# Designing a nanobody against an antibiotic biosynthesis monooxygenase

The target was an antibiotic biosynthesis monooxygenase from Actinomycetes, or possibly one domain of it. The site was a mostly helical surface, with a tryptophan lying among basic and small side chains.

Target sequence: MTVIYRVDKFVVPEQARDQFWTNVRWTHSVLRSQPGFLDDVLLEKQSGPGRFNIVTIVRWSSTDDLTAAGTAVEKAHHAAAFQPAEFFRSAGIEADLGNYIAAQP

Starting nanobody (VHH, 118 residues): QVQLQESGGGLVQAGGSLRLSCAASGTTFSIDDAGWYRQAPGKEREFVATILDDDATMYADSVKGRFTISRDNAKNTVYLQMNSLKPEDTAVYYCAVYIKGTDKRYYWGQGTQVTVSS

Here is the predicted structure of the unmutated complex.
């Protein structure tokens, strides 16, 4: 079994912060309901020179479960007429999305 | 351990109202986030409403203005007030709650049938 880490990194302007967190907490409530969800961590930068100020991490038991959860989120967003790409663009939010596995260095 | 008890479903005529309840027991921790989902025969389960720990709410477009999600933290209970019901609202309704301090953290109810006749 290979645990998959979905890591999303964001640059979120101050004026978008509250709406961003509300949408993320809602999205994570859907993710938490999905098969294969292990846990999540929501991070805000405390210090450091990196440009990303928010990072979210979700651990999944498999790639198939991660994919199915993504579909469930898309359906929830569609049902509520929420378009995350449009929200990010209009709010000036940059996102870097990726799926990772534990390294064996 | 944590148990969810849903109630309030039933048969109602179009235009009528129902109030669903979902009470969490078997824990000393409060509900943090909660939501309602529904599944009609032959369809996939769909999102209806969410209430977050700061009382922010989200609704599916199909229910906005007609349904209201709320909660009573003293009773560890989440509600869905359903007004102006339509035949297309007919489904099994499931509550789902997130309780941060527990091992499983996320819990589903068994579902309650809502049937809206024309």
């Amino acid at each position: 079994m290979t645990v998959i880490y979905r890591v999303d990194k964001f640059v979120v302007p101050e004026q978008a912060r509250d709406q961003f967190w509300t949408n993320v907490r809602w999205t994570h409530s859907v993710l938490r309901s999905q098969p294969g969800f292990l846990d999540d961590v929501l991070l805000e930068k405390q210090s450091g020179p990196g440009r990303f100020n928010i990072v979210t991490i979700v651990r999944w038991s498999s790639t198939d479960d991660l994919t199915a959860a993504g579909t469930a989120v898309e359906k929830a967003h569609h049902a509520a007429a929420f378009q995350p790409a449009e929200f990010f663009r209009s709010a000036g939010i940059e996102a870097d999305l990726g799926n990772y596995i534990a390294a064996q260095p | 351990q944590v148990q969810l008890q849903e109630s309030g479903g039933g048969l109602v005529q179009a235009g009528g109202s129902l109030r669903l309840s979902c009470a969490a027991s078997g824990t000393t921790f409060s509900i943090d986030d909660a939501g309602w989902y529904r599944q009609a025969p032959g369809k996939e389960r769909e999102f209806v409403a969410t209430i977050l720990d700061d009382d922010a709410t989200m609704y599916a477009d199909s229910v906005k203005g007609r349904f209201t999600i709320s909660r009573d933290n003293a009773k560890n209970t989440v509600y869905l007030q359903m007004n102006s019901l339509k035949p297309e609202d007919t489904a099994v309704y499931y509550c789902a709650v997130y309780i941060k301090g527990t091992d499983k953290r996320y819990y589903w109810g068994q579902g309650t049938q809502v049937t809206v006749s024309s």

Numbering runs sequentially along each chain and follows no antibody scheme. Every structure and outcome here came from a computational prediction of the interface, and none from an experiment.

In the starting complex, binder F47, T50, L52 and M58 gathered around target W26. Salt bridges joined binder D53 and D54 to target R25, and binder D33 to target R32, while binder Y98, Y106 and W108 covered target R32 and S33. Binder framework residues E44, F47, A60 and D61 met a second helical stretch at target K75, A76 and A79. Each mutant was made from, and compared with, the best design so far, called the template.

1. D53G, in CDR2, left predicted affinity about the same. The aspartate had formed a salt bridge with target R25, and glycine made no lasting contact. Binder D54 paired with the same arginine, which may have made this bridge dispensable. The starting design remained the template.

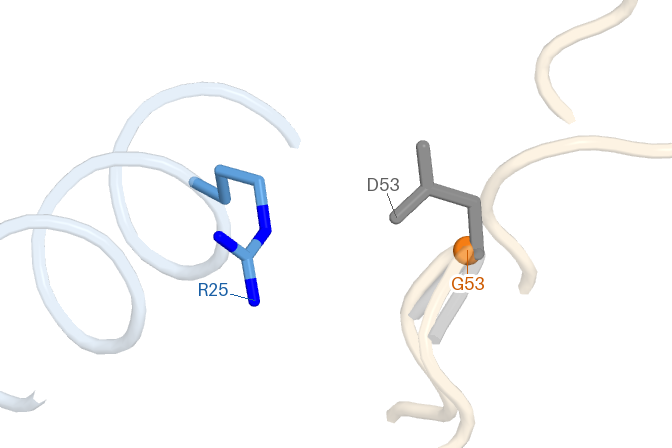
D53G beside target R25, with the old side chain in gray, the new one in orange and the target's residues in blue. Dashes in these pictures mark polar contacts in a single prediction; the description keeps to bonds found in a majority of the models.

2. Y106T, in CDR3, was predicted to improve binding and became the template. Tyrosine had rested against target R32 and S33. Threonine kept both contacts and added a hydrogen bond to the R32 backbone, while binder D33 gained contact with target S29. A short side chain probably put its hydroxyl where that of tyrosine could not go.

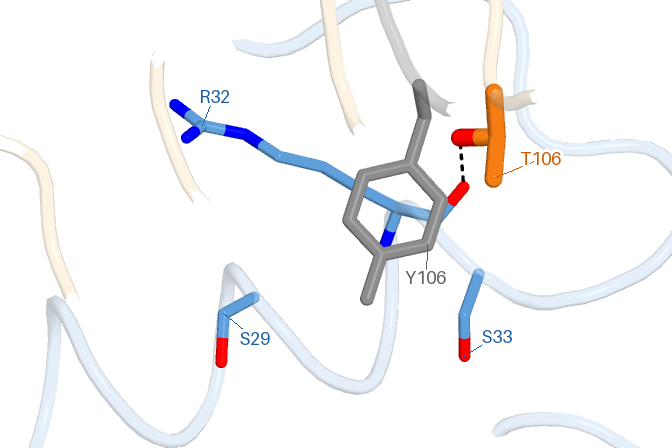
Y106T with target S29, R32 and S33.

3. With D33L, in CDR1, predicted affinity fell sharply. Aspartate had touched target S29 and paired with target R32, but the mutant could not be placed reliably on the target. Leucine offers the arginine no countercharge, a plausible cause, though there were no trustworthy new contacts to inspect.

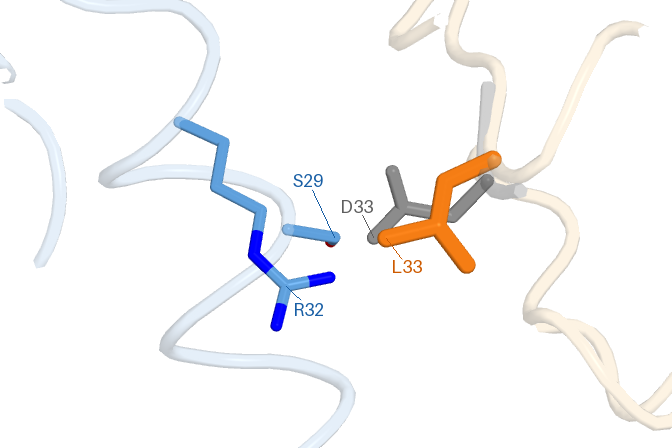
D33L with target S29 and R32.

4. The CDR2 mutant M58T was expected to be a far weaker binder. Methionine had lain against target W26, and with threonine no dependable binding mode emerged. A shorter, more polar side chain may have covered the indole ring too poorly.

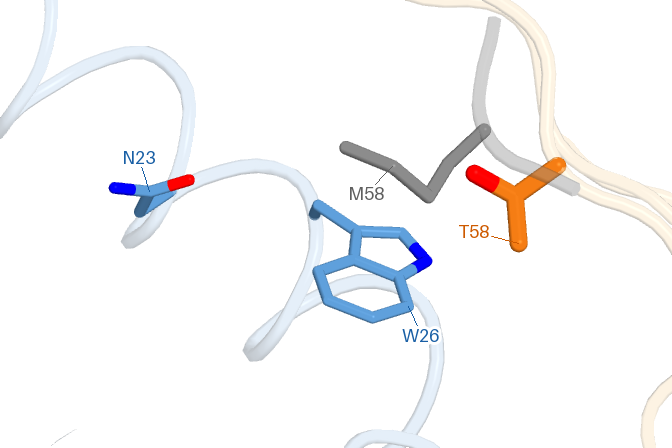
M58T near target N23 and W26.

5. L52V and D54W, together in CDR2, were predicted to impair binding severely. Valine kept leucine's contact with target R25 but no longer reached target W26, and tryptophan gave up the aspartate's bridge to R25 without finding a partner. A new bridge from binder D33 to target R25 and a hydrogen bond from binder T50 to target S29 did not compensate. Neither change could be blamed individually.

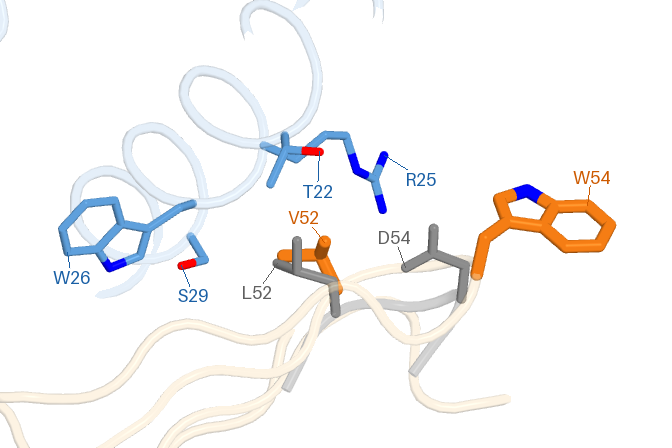
L52V and D54W with target T22, R25, W26 and S29.

6. Combining D33N with T106R made predicted affinity fall steeply. Both template residues had engaged target R32, and the mutant's placement was too uncertain to read contacts from. Removing a negative charge and adding a positive one beside an arginine was presumably unfavorable, but the two effects could not be separated.

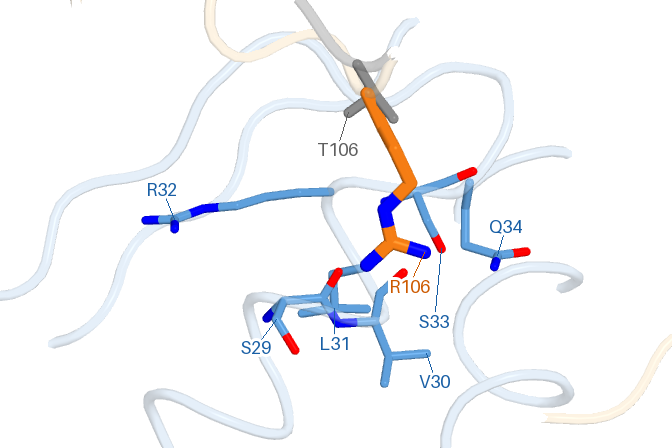
T106R, with the mutant laid onto the template's pose, beside target S29, V30, L31, R32, S33 and Q34.

7. T106E was expected to give a weaker binder. Glutamate still touched target R32 and S33 but lacked threonine's hydrogen bond to the backbone. Binder D33 also lost target S29, and binder W108 lost its hydrogen bond to the target S33 backbone. No salt bridge appeared, suggesting that a hydrogen bond donor suited this spot better than a negative charge.

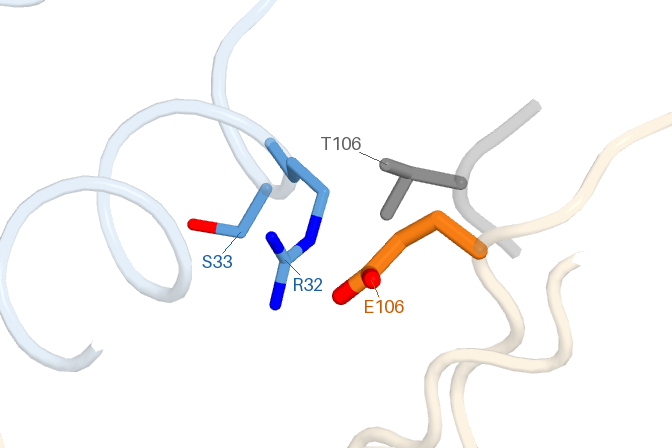
T106E against target R32 and S33.

8. Predicted affinity fell with T106V. Valine touched only target R32, losing target S33 and the hydrogen bond, and binder D33 no longer met target S29. Because valine is nearly threonine's shape, with a methyl in place of the hydroxyl, this comparison pointed to the hydroxyl as the useful feature.

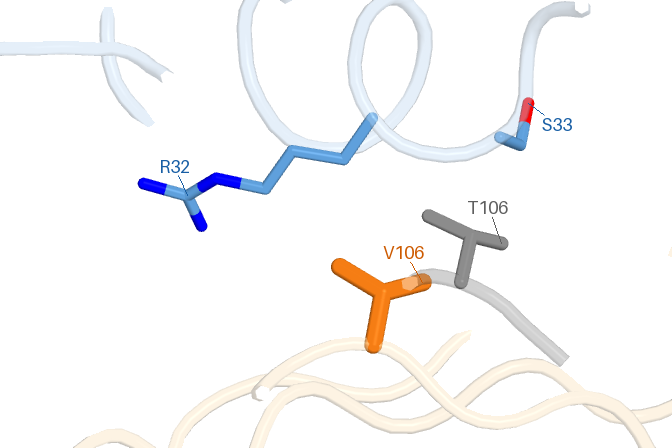
T106V against target R32 and S33.

9. D33A was predicted to impair binding greatly. Where aspartate had met target S29 and bridged to target R32, alanine only grazed the arginine. Binder L52 also came off target W26 and binder W108 lost its hydrogen bond, although binder D61 gained contact with target A80. The aspartate seemed to help seat the wider interface.

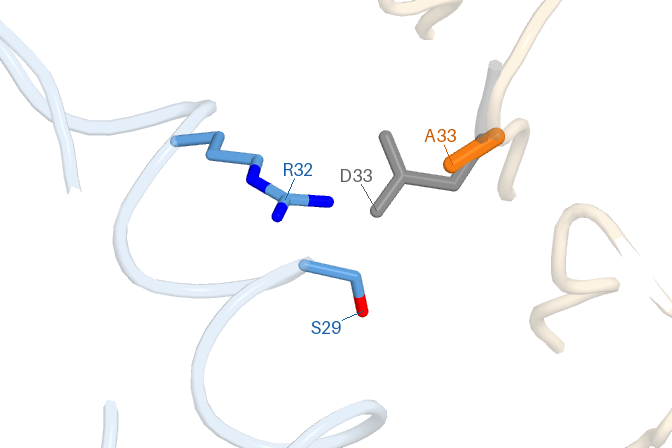
D33A with target S29 and R32.

10. M58I made no appreciable difference to predicted affinity and was not carried forward. Isoleucine lay on target W26 as methionine had. Since it branches like threonine, the earlier loss with M58T more likely reflected polarity or size than branching.

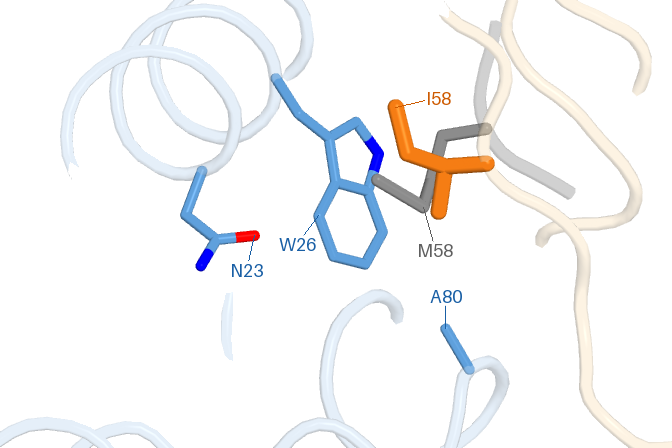
M58I near target N23, W26 and A80.

11. Y98P, in CDR3, was expected to produce a much weaker binder. Tyrosine had leaned on target R32, whereas proline held no consistent contact. Binder K64 and K104 picked up target A80 and D39, respectively, but binder D33 lost target S29 and binder W108 its hydrogen bond. Besides leaving the arginine uncovered, proline may have distorted the base of the loop.

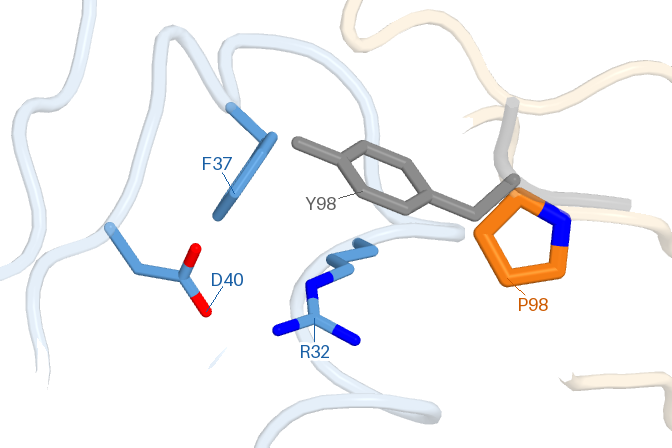
Y98P with target R32, F37 and D40.

12. D33Y lowered predicted affinity. Tyrosine stayed against target S29 and R32 without the salt bridge, while binder T106 lost its packing against R32 and binder W108 its hydrogen bond. The penalty was milder than with leucine or alanine, perhaps because an aromatic ring can make a partial substitute as an arginine's partner.

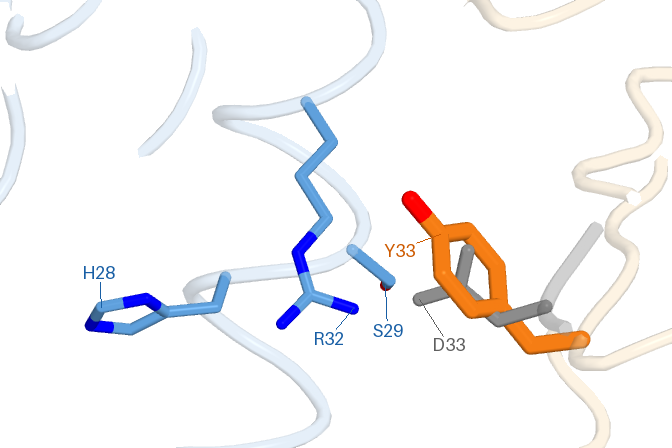
D33Y with target H28, S29 and R32.

13. With K104R and T106S together in CDR3, predicted affinity rose, and both entered the template. Neither lysine nor arginine at binder position 104 held a stable contact. Serine kept the hydrogen bond to the target R32 backbone while shedding threonine's packing against target R32 and S33. The contacts did not explain the gain, and neither change could take sole credit.

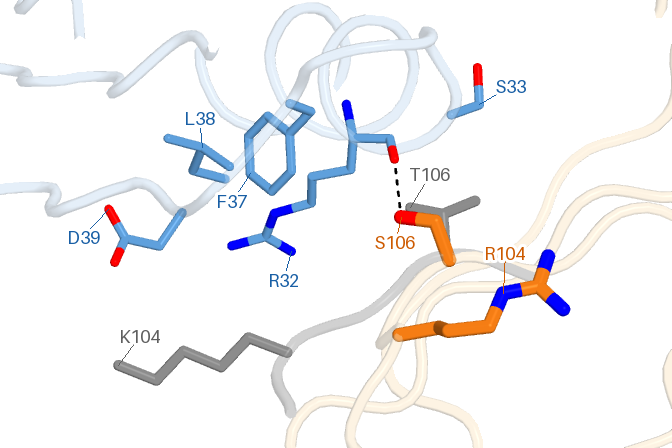
K104R and T106S with target R32, S33, F37, L38 and D39.

14. Y98D was predicted to bind about as well as the template, which was kept. Tyrosine's packing against target R32 and F37 gave way to a salt bridge with R32. Binder M58 gained target T22, and binder R104 reached target F37 but came near the like charge of R32. Binder S106 lost its hydrogen bond and binder D33 its contact with target S29, so gains and losses apparently cancelled.

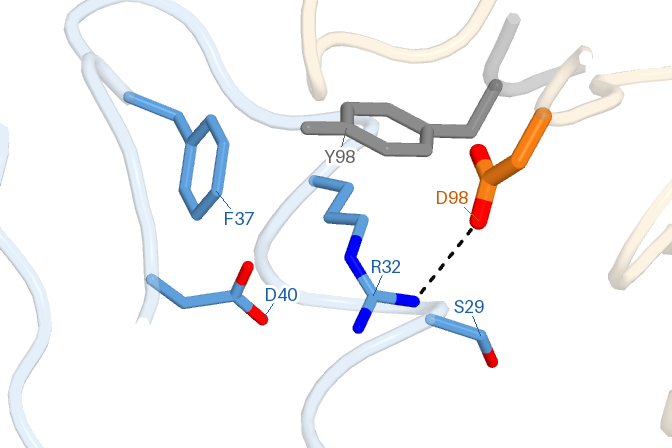
Y98D with target S29, R32, F37 and D40.

15. S106E caused a large fall in predicted affinity. Glutamate lay against target R32 and S33 without serine's hydrogen bond, and binder D33 and W108 lost the same contacts as with T106E. Again, a small hydroxyl side chain seemed to fit better than a long charged one.

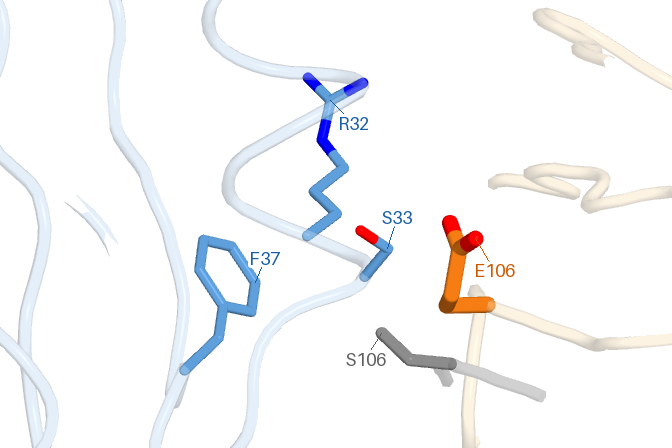
S106E with target R32, S33 and F37.

16. T50W, in CDR2, was predicted to impair binding. Tryptophan kept threonine's contact with target W26 and added packing and a hydrogen bond at target S29, while nearby binder residues gained target T22 and A79. However, binder S106 and W108 lost their hydrogen bonds to the target backbone, and binder D33 lost S29. The bulky ring may have shifted the nanobody at the expense of those contacts.

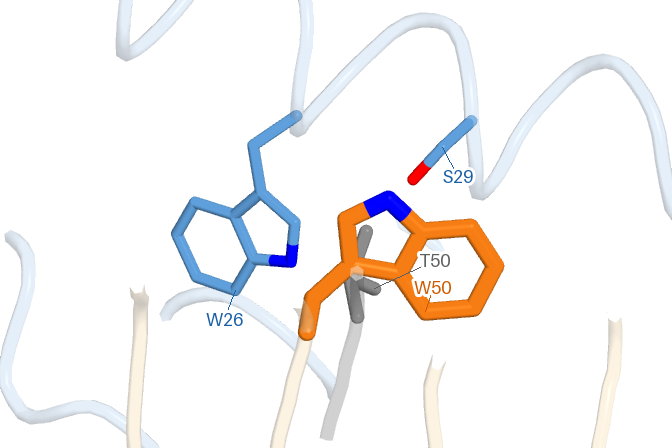
T50W with target W26 and S29.

17. The CDR3 mutant T102V was expected to be a stronger binder and became the template. Neither threonine nor valine engaged the target steadily, so the effect was probably indirect, through the shape of the loop. Binder R104 now lay against target D39 and formed a salt bridge with it. This seemingly outweighed its closeness to the positive target R59, along with the loss of binder S106's hydrogen bond and of binder D33's contact with target S29.

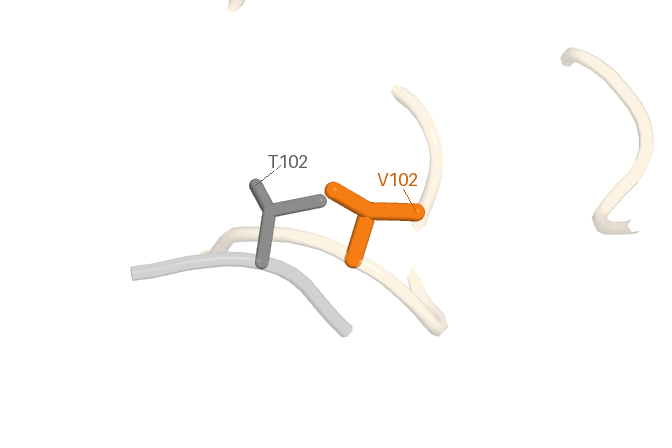
T102V, with no target residue close enough to be drawn.

18. M58L left predicted affinity essentially unchanged, and the template stood. Methionine had touched target T22 and W26, and leucine kept only W26. As with isoleucine, hydrophobic cover of the tryptophan appeared to be enough.

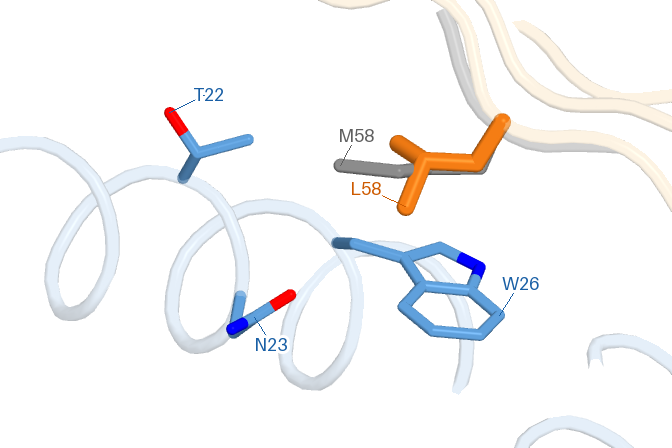
M58L near target T22, N23 and W26.

The best design was mutant 17, which differed from the start by T102V, K104R and Y106S. It was expected to be a far stronger binder than the starting nanobody, and its interface was modelled with confidence. In that complex, binder S106 lay against target R32 and S33, with a hydrogen bond between its own backbone and that of R32. Binder R105 and W108 bonded to the backbones of target F37 and S33, respectively.

Final sequence: QVQLQESGGGLVQAGGSLRLSCAASGTTFSIDDAGWYRQAPGKEREFVATILDDDATMYADSVKGRFTISRDNAKNTVYLQMNSLKPEDTAVYYCAVYIKGVDRRSYWGQGTQVTVSS

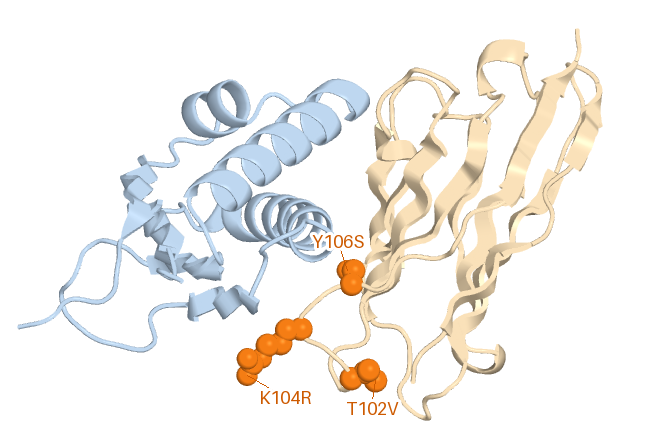
The whole final complex, with the target in pale blue, the binder in pale orange and side chains that differ from the start as orange spheres.

Overall, the predictions favored a binder that held target R32 and covered target W26. Around R32, they preferred aspartate at binder position 33 and a small hydroxyl residue, serine or threonine, at 106, and accepted tyrosine or aspartate at 98. Over W26, they favored a sizeable hydrophobic residue at binder position 58 (methionine, isoleucine or leucine) and threonine over tryptophan at 50. Binder L52 and D54, changed only as a pair, were best kept beside target R25, whereas binder D53 was dispensable. Binder V102 with R104 was favored, probably by extending the interface to target D39. The binder changes to avoid were loss of the charge at 33, threonine at 58, proline at 98, and glutamate or valine at 106.